Side-chain replacements in an antibody Fv modelled against an archaeal Toprim domain-containing protein

A serine in one of the target's loops lies where the heavy chain (HC) and light chain (LC) of the starting antibody Fv converge. The target is a Toprim domain-containing protein from unclassified Theionarchaea, possibly just one domain of it. Nothing here is measured: all structures and effects on binding come from computational prediction.

Target sequence: MKENVLTLIESLKKEESAIILVEGQRDVVALRKLGINHDIKKISGKRVFDDLSFLKGKNVIILTDFDRNGRALFKRIRNELEVMGFSPNVYYWQQLKNATKGQIKGIEELSQFSE

Starting Fv: VH: EVKLVESGGGLVKLGGSLKLSCAASGFTFSEYAMSWVRQTPEKRLELVAAIRRSGSSTYYPDTVKGLFTISRDNAKNTLYLQMSRLKSEDTALYYCTRFPLYGYKGIETMYWGQGTSVTVSS VL: DIVLTQSTSSLSASLGDRVTITCRASQDLYKKLSWYQQRPDGTVKLLIYYASRLQSGVPSRFSGSGSGTDYSLTITNLEQEDIATYFCQQYMNKYFLTFGGGTKLEIK

In silico complex, binder last:
């Protein structure tokens, strides 16, 4: 598990033009502890954001929690972005969820793999 | 008009080396990640190398890692593939490809050149 | 690696027909799937991206559908220029692209 998660984190660091959408501030802190330096935006309220112009031309990566609520939010955010014409990157959410299956509930908990 | 023109293919002996080139025009080359995709005689398509737009990071599948080297010269709008220690399995049609941008409304186009043929013979 | 399976390797149809080409993935692609046309001369052209979005300049007789692991390309009113091999391709991550085995379409 730890080796697979760290491999995915290193791959995420190498992404170009990335912007990461997360649920809250604790997720931002966890990703920064792992050495992720991409732009990170917190998902708020009923819609992803009031103005989506900052996402144009970006590799939009959704990283919500892996529990029931996080999976529901992931689907909603993906669908909202799709309606607006975006093609969000779902690779890291899917791979991290699979690599941590049943042992990690959310993005905040990934910081345990930082050294 | 987007154009990708490959060159440098040909017949090469087992264990030999070959360098492919791809001349790009019709777009801002330095803004796009690039790749090489090959089609085997069995018609199977596989990505064999990819490179970030700046050239700062590369990717290779295990089958060619340590044997192929992708590079780019953004000043010359040219993509390269250096192939070493060639095996019969490397016989293929090699396409220069431009990766799609992650996008908003239609910016998700992978563009393909015409390909250059490489034949590895004993 | 994400495996893409096109169960039909060759397909024969008449002018004016409707054909459907399928692609099954080994895992959920979240619609990150494209369809490409490879003509007999080797030229490759994007038809469909994000499972169902038609690329600019592609005739509307081409359409894509699907989600999860099951995707299809439909061609209506087949024309002579549609003689080609059709590939699905997943792009969940640009460094881990994989392709289906292709479906060769012949007009007869």
């Amino acid at each position: 598990m730890k080796e697979n998660v760290l491999t995915l984190i290193e791959s995420l660091k190498k992404e170009e033009s990335a912007i990461i959408l997360v649920e809250g501030q604790r997720d931002v802190v966890a990703l920064r502890k792992l050495g992720i330096n991409h732009d990170i935006k917190k998902i708020s309220g009923k819609r992803v954001f009031d103005d989506l112009s900052f996402l144009k031309g970006k590799n939009v990566i959704i990283l919500t929690d892996f529990d029931r609520n996080g999976r529901a939010l992931f689907k909603r955010i993906r669908n909202e972005l799709e309606v607006m014409g975006f093609s969000p990157n779902v690779y890291y959410w899917q791979q991290l969820k699979n690599a941590t299956k049943g042992q990690i509930k959310g993005i905040e908990e990934l910081s345990q793999f930082s050294e | 008009e987007v154009k990708l023109v490959e060159s440098g293919g040909g017949l090469v002996k087992l264990g030999g080396s070959l360098k492919l080139s791809c001349a790009a025009s019709g777009f801002t080359f330095s803004e796009y990640a690039m790749s090489w995709v090959r089609q085997t005689p069995e018609k199977r398509l596989e990505l064999v190398a990819a490179i970030r737009r700046s050239g700062s990071s590369t990717y290779y599948p295990d089958t060619v890692k340590g044997l192929f080297t992708i590079s780019r010269d953004n000043a010359k709008n040219t993509l390269y593939l250096q192939m070493s220690r060639l095996k019969s399995e490397d016989t293929a049609l090699y396409y220069c490809t431009r990766f799609p941008l992650y996008g908003y409304k239609g910016i998700e186009t992978m563009y393909w050149g015409q390909g250059t043929s490489v034949t590895v013979s004993s | 690696d994400i495996v893409l399976t096109q169960s039909t390797s060759s397909l024969s149809a008449s002018l004016g027909d409707r054909v459907t080409i399928t692609c099954r993935a080994s895992q959920d692609l979240y619609k990150k799937l494209s369809w490409y046309q490879q003509r007999p001369d080797g030229t490759v052209k994007l038809l469909i991206y994000y499972a169902s979005r038609l690329q600019s300049g592609v005739p509307s007789r081409f359409s894509g559908s699907g989600s999860g692991t099951d995707y299809s390309l439909t061609i209506t009113n087949l024309e002579q220029e549609d003689i080609a091999t059709y590939f699905c391709q997943q792009y969940m991550n640009k460094y881990f692209l994989t392709f289906g085995g292709g479906t060769k379409l012949e007009i007869k």

Numbering is sequential along each chain, and residues without an HC or LC prefix belong to the target. The serine is Ser87, initially contacted by HC CDR3 and LC CDR1 and CDR2. HC CDR2 meets the loop around Glu16, while the LC also reaches the helical residues Phe74, Arg78, Glu82, Tyr91 and Gln94. Each variant is built from and compared with the baseline, the best design up to that point.

In comparison to the starting design, the variant carrying HC Arg53 to Lys, HC Tyr102 to Asn and LC Tyr50 to Phe shows a predicted gain in affinity. HC Lys53 preserves the contacts with Glu16 but not the hydrogen bond to Ser17. The smaller HC Asn102 touches Lys58 as well as Asn59. LC Phe50 stays against Glu82 but lacks the hydroxyl to hydrogen-bond with it, and the salt bridge from LC Lys31 to Glu82 disappears. These contacts do not readily explain the gain. All three replacements enter the baseline.

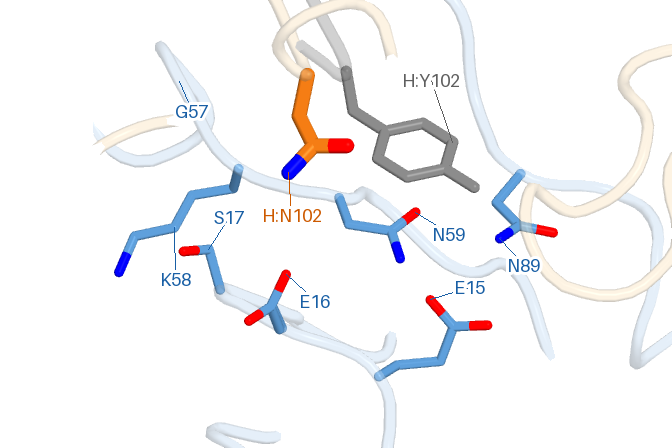
HC Tyr102 to Asn near Lys58, Asn59 and Asn89, with the old side chain gray, the new one orange and target residues blue. Here and below, any dashes link polar atoms that lie close in one sampled model; some don't hold up in repeat predictions, and the text doesn't count them.

The LC Met92 to Arg variant is predicted to bind much less strongly. In LC CDR3, the methionine rests against Val90 and Tyr91; with arginine, the Fv cannot be placed reliably on the target. A charged group may be poorly accommodated on this largely nonpolar patch.

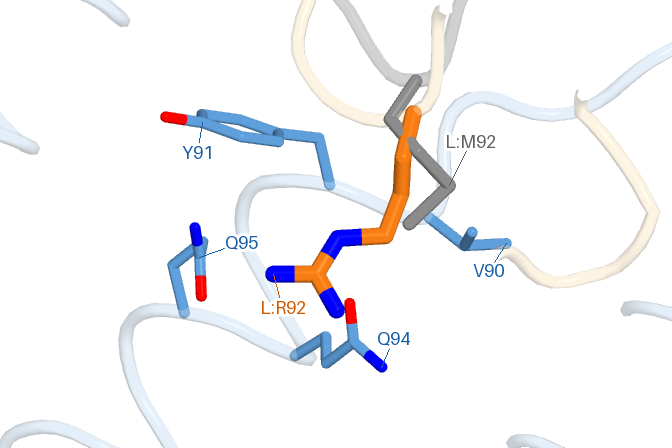
LC Met92 to Arg, laid onto the baseline pose beside Val90, Tyr91 and Gln94.

For LC Tyr30 to Arg, the computed result is that binding deteriorates sharply. This CDR1 tyrosine lies against Phe74, Arg78, Val90 and Gln94, and the variant yields no trustworthy arrangement of the complex. Arginine removes the aromatic ring and would bring a positive charge near Arg78, either of which could be costly.

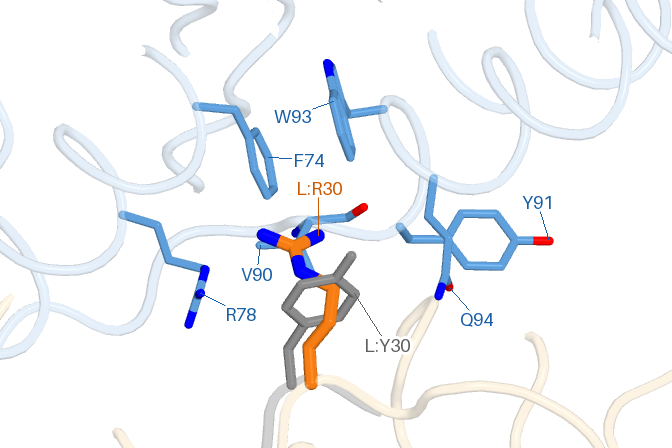
LC Tyr30 to Arg, laid onto the baseline pose beside Phe74, Arg78, Val90 and Gln94.

If LC Lys94 is changed to Pro, the prediction is a large improvement in binding. The lysine has no persistent partner, whereas proline sits against Tyr91 and Tyr92. Its ring plausibly complements these aromatic residues while stiffening LC CDR3. Elsewhere, HC Arg52 exchanges a hydrogen bond to the Lys14 backbone for a salt bridge with Glu15, HC Ser54 bonds to Glu16, and HC Asn102 moves to Asn89. This variant becomes the baseline.

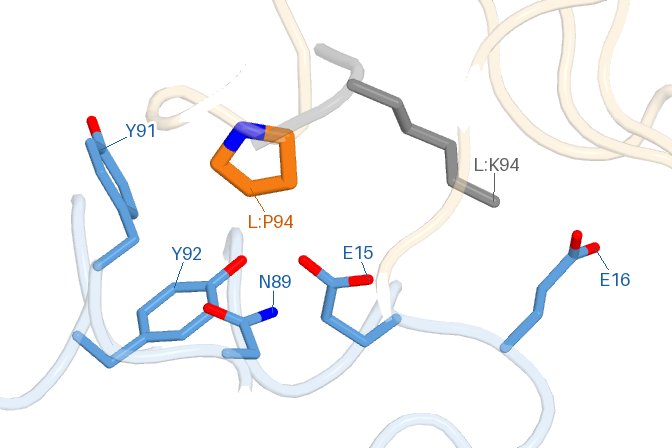
LC Lys94 to Pro, with Asn89, Tyr91 and Tyr92.

Should LC Arg53 to Asn be adopted, the target is expected to be held about equally tightly. The CDR2 arginine touches Gly85 and hydrogen-bonds to the backbone of Glu82 and Phe86; the shorter asparagine maintains none of this. New backbone bonds, from HC Lys105 to Glu82 and HC Arg52 to Lys14, may compensate. The baseline is unchanged.

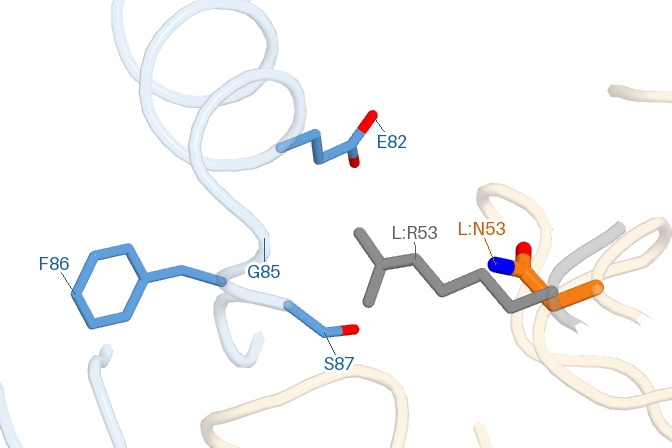
LC Arg53 to Asn, with Glu82, Gly85 and Phe86.

In silico, the affinity of the variant combining HC Arg52 to Gly and HC Glu108 to Ala declines relative to the baseline. Truncating these side chains removes the salt bridge with Glu15 and a hydrogen bond to Ser87, respectively. The Fv shifts, and HC Gly103 loses its backbone pairing with Ser87. New hydrogen bonds to Lys14, Glu16 and Ser87 apparently do not make up the difference, though the cost of each replacement is unresolved.

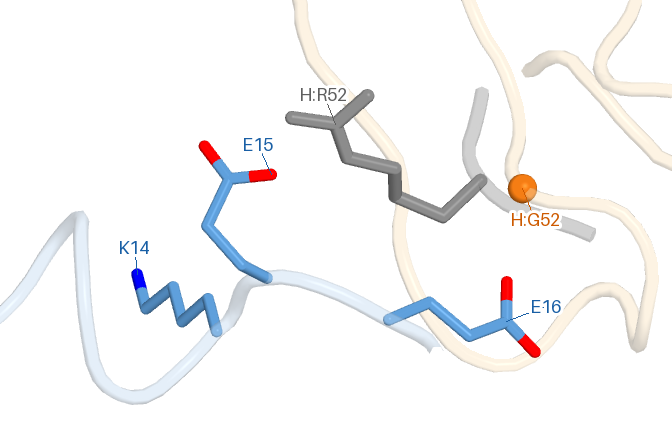
HC Arg52 to Gly, with Lys14, Glu15 and Glu16.

Against the baseline, the Fv carrying HC Ser54 to Arg, HC Asn102 to Thr and LC Asn93 to Glu shows a large predicted loss of affinity. HC Arg54 bonds to Glu16 through its backbone, HC Thr102 bonds to Asn59 instead of touching Asn89, and LC Glu93 remains against Tyr91. LC Tyr95 loses hold of Ser11, and LC Lys32 no longer rests on Ser87. These modest rearrangements leave the size of the loss unexplained.

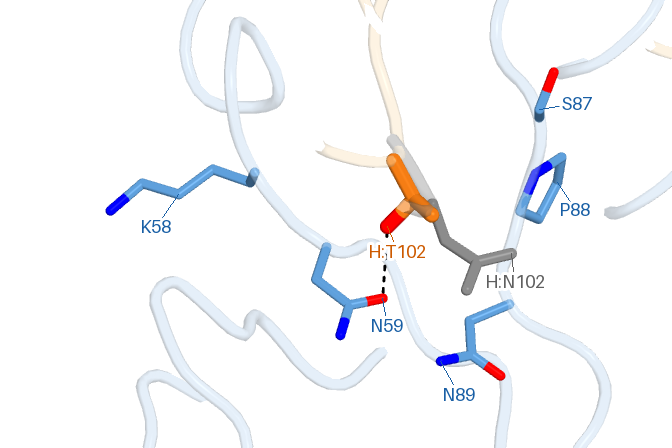
HC Asn102 to Thr, with Asn59, Ser87 and Asn89.

The variant with HC Gly103 to Ala and LC Tyr95 to Leu is expected to bind less strongly. HC Ala103 retains the backbone pairing with Ser87, although its neighbours HC Asn102 and HC Tyr104 lose contact with Asn89 and Gly85. LC Leu95 gives up the tyrosine's contact with Ser11, including a hydrogen bond to its backbone. Either the added methyl in HC CDR3 or the missing polar ring could be responsible.

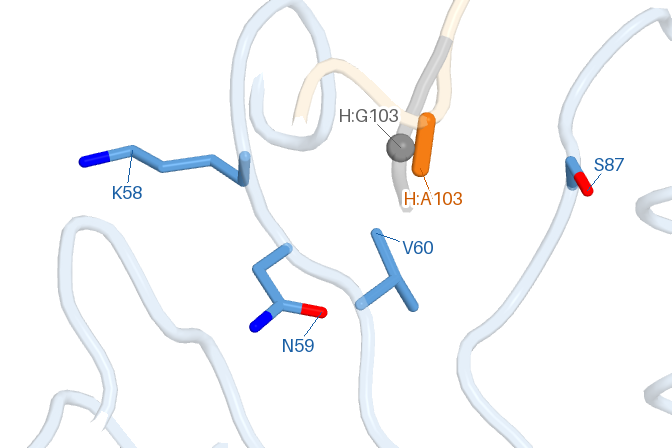
HC Gly103 to Ala, with Lys58, Asn59 and Ser87.

Taking HC Lys53 to Arg, LC Met92 to Pro and LC Tyr95 to Phe together, modelled binding deteriorates greatly. The original residues engage Glu16 and Ser17, Val90 and Gln94, and Ser11, respectively, but the variant has no dependable placement. Because the starting design accommodates HC Arg53, suspicion falls more on LC CDR3, where proline constrains the backbone and phenylalanine lacks a hydroxyl.

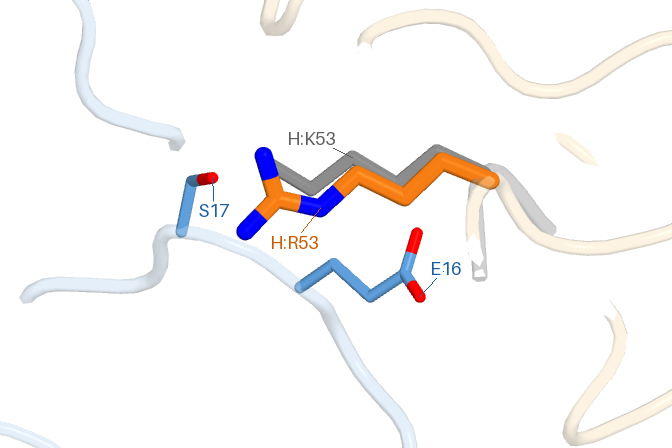
HC Lys53 to Arg, laid onto the baseline pose beside Glu16 and Ser17.

If LC Phe50 to Tyr and LC Tyr95 to Trp are introduced, the computed verdict for binding is improvement. The restored LC Tyr50 touches Glu82 and Ser87 just as phenylalanine does, and the LC Lys31 salt bridge with Glu82 returns. LC Trp95 leaves Ser11 to lie against Lys14 and Glu15 and hydrogen-bond to Tyr92. A broad indole with its own donor seems suited to this surface, although the two effects are not separated. Both replacements join the baseline.

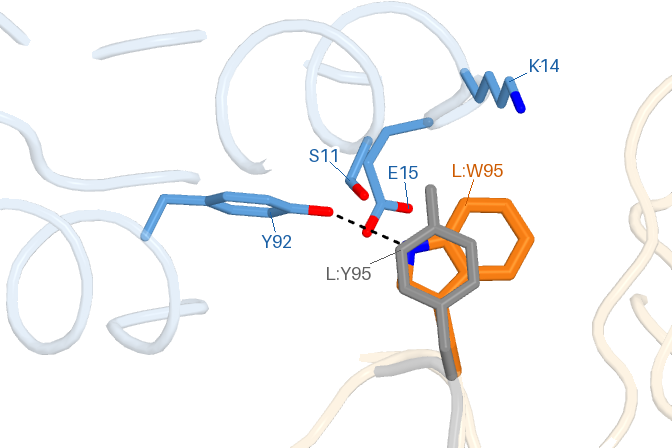
LC Tyr95 to Trp, with Ser11, Lys14, Glu15 and Tyr92.

Should HC Ser57 to Pro, LC Tyr30 to Gly and LC Tyr50 to Asn be adopted, the target is predicted to be held far more weakly. Neither new LC residue keeps a lasting contact, which vacates the surface around Phe74 and Val90 and the one at Glu82 and Ser87. The Fv repositions. HC Pro57 meets Glu16, where the serine only grazed Lys14, but HC Lys53 and HC Ser54 lose hydrogen bonds to that loop. Removing both rings is a likely contributor.

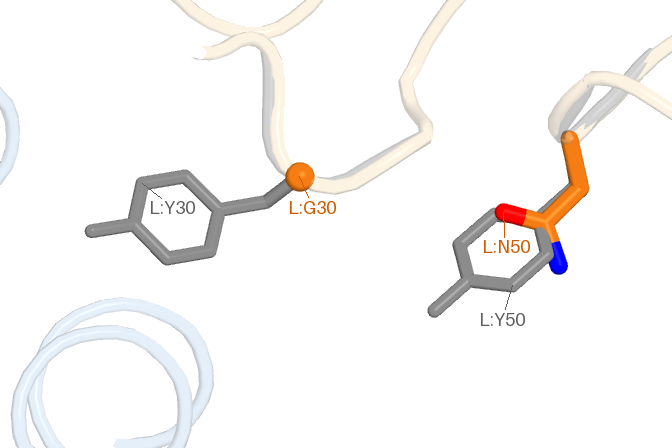
LC Tyr30 to Gly and LC Tyr50 to Asn, with the old binder laid onto the new pose and no target residue near enough to draw.

In silico, combining HC Ser57 to Arg, LC Met92 to Arg and LC Trp95 to Phe lowers affinity far below the baseline. No reliable complex emerges, so new contacts cannot be assigned. Phenylalanine cannot reproduce the tryptophan's hydrogen bond to Tyr92, but LC Arg92, already disruptive alone, may be explanation enough.

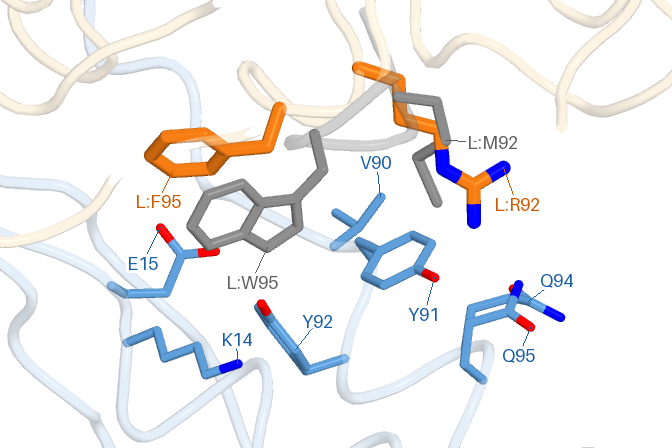
LC Met92 to Arg and LC Trp95 to Phe, with Lys14, Glu15, Val90 and Tyr92.

Compared with the baseline, the Fv carrying LC Arg53 to Tyr and LC Trp95 to Gln shows a predicted loss of affinity. LC Tyr53 abandons the backbone bonds to Glu82, Gly85 and Phe86, and the LC Lys31 salt bridge is lost. LC Gln95 still bonds to Tyr92 but trades Lys14 and Glu15 for Ser11. Since asparagine was tolerated at LC position 53, the missing indole is the likelier cause, suggesting that the Tyr92 bond alone is insufficient.

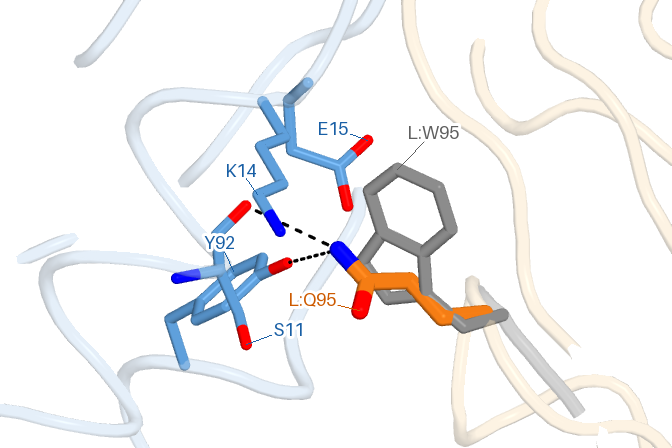
LC Trp95 to Gln, with Ser11, Lys14, Glu15 and Tyr92.

The variant with HC Asn102 to Thr and LC Tyr30 to Thr is predicted to bind much less strongly. HC Thr102 preserves the contact with Asn89, whereas LC Thr30 reaches only Val90, releasing Phe74, Arg78 and Gln94. The lost ring is the obvious candidate, but HC Thr102 also appeared in an earlier unfavorable combination and cannot be excluded.

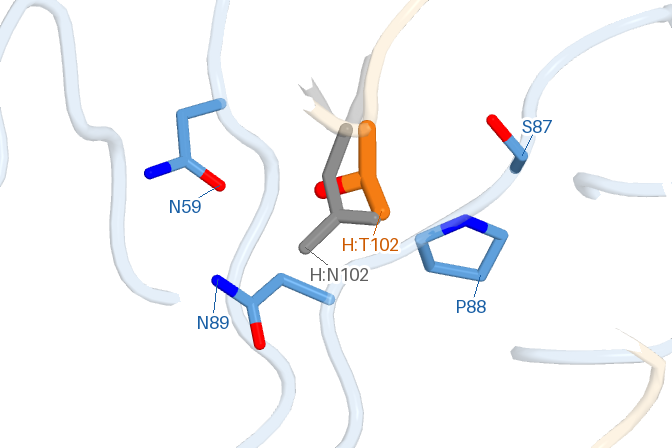
HC Asn102 to Thr, with Asn59, Ser87 and Asn89.

For HC Ser54 to Tyr, the prediction is that binding holds roughly steady. The serine hydrogen-bonds to Glu16 through both backbone and side chain, while tyrosine merely brushes it. These bonds seem to add little, perhaps because water can satisfy the glutamate equally well. The baseline keeps serine.

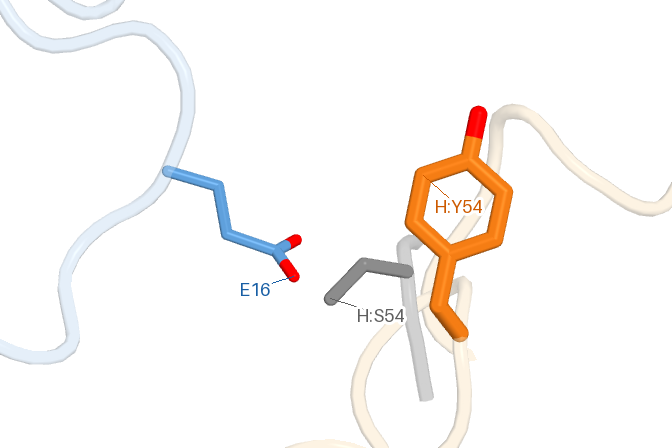
HC Ser54 to Tyr, with Glu16.

If HC Ser56 to His and LC Pro94 to Thr are introduced, the expected result is severe impairment of binding. The histidine forfeits only a marginal contact with Glu16, but the threonine loses Tyr91 and Tyr92. The contact of HC Asn102 with Asn89 and the LC Lys31 salt bridge also disappear. Given the earlier predicted gain from proline alone, its removal probably dominates.

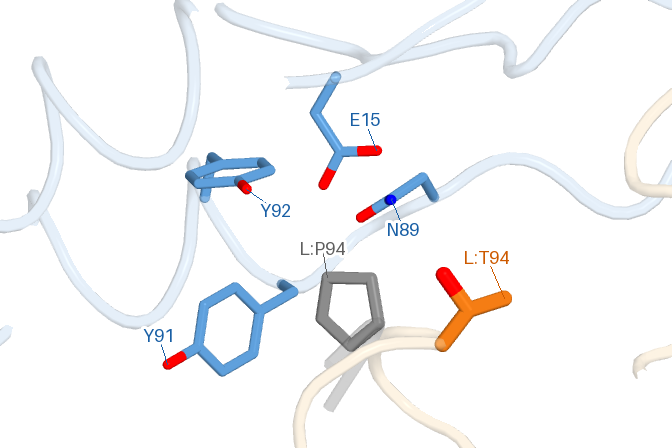
LC Pro94 to Thr, with Asn89, Tyr91 and Tyr92.

Should LC Tyr30 to Phe be adopted, the target is predicted to be held far more weakly. The ring still meets Phe74, Arg78, Val90 and Gln94, and the baseline shows no steady hydrogen bond from the tyrosine, so the local contacts do not explain the result. Farther away, the LC Lys31 salt bridge and the HC Asn102 contact with Asn89 are lost. The hydroxyl may help position the Fv indirectly.

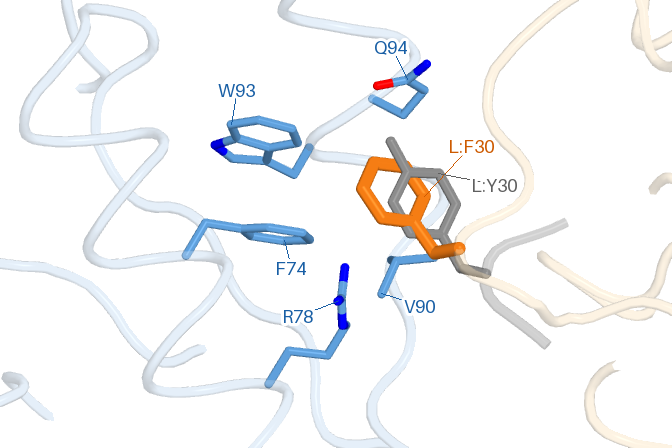
LC Tyr30 to Phe, with Phe74, Arg78, Val90 and Gln94.

The best design overall differs from the start by HC Arg53 to Lys, HC Tyr102 to Asn, LC Lys94 to Pro and LC Tyr95 to Trp. Its interface is modelled with confidence, and its predicted binding is far stronger than that of the starting design.

Final Fv: VH: EVKLVESGGGLVKLGGSLKLSCAASGFTFSEYAMSWVRQTPEKRLELVAAIRKSGSSTYYPDTVKGLFTISRDNAKNTLYLQMSRLKSEDTALYYCTRFPLNGYKGIETMYWGQGTSVTVSS VL: DIVLTQSTSSLSASLGDRVTITCRASQDLYKKLSWYQQRPDGTVKLLIYYASRLQSGVPSRFSGSGSGTDYSLTITNLEQEDIATYFCQQYMNPWFLTFGGGTKLEIK

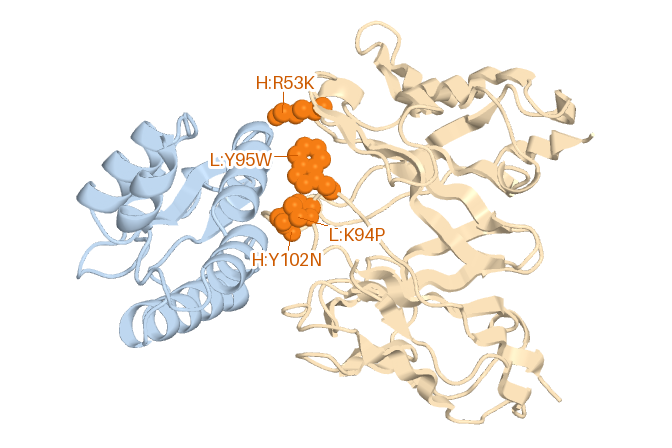
The final complex, with the target pale blue, the binder pale orange and side chains that differ from the start as orange spheres.

The predictions favor a binder that covers the surface from Phe74 and Arg78 to Val90, Tyr91 and Tyr92 with rings and nonpolar side chains. Single replacements support tyrosine at LC position 30, methionine over arginine at LC 92, and proline at LC 94. Combined replacements suggest tryptophan at LC 95, spanning Lys14, Glu15 and Tyr92, and tyrosine at LC 50, beside Glu82 and Ser87.

Polar contacts complete the modelled interface: HC Arg52 and LC Lys31 supply positive charges for Glu15 and Glu82, HC Lys53 engages Glu16 and Ser17, HC Asn102 meets Asn89, and HC Gly103 and HC Glu108 hydrogen-bond to Ser87. Their individual contributions remain uncertain, while LC 53 and HC 54 each tolerate a replacement that removes hydrogen bonds. The changes most clearly disfavored are arginine at LC 30 or LC 92 and loss of the LC Tyr30 hydroxyl, with removal of LC Pro94 also best avoided.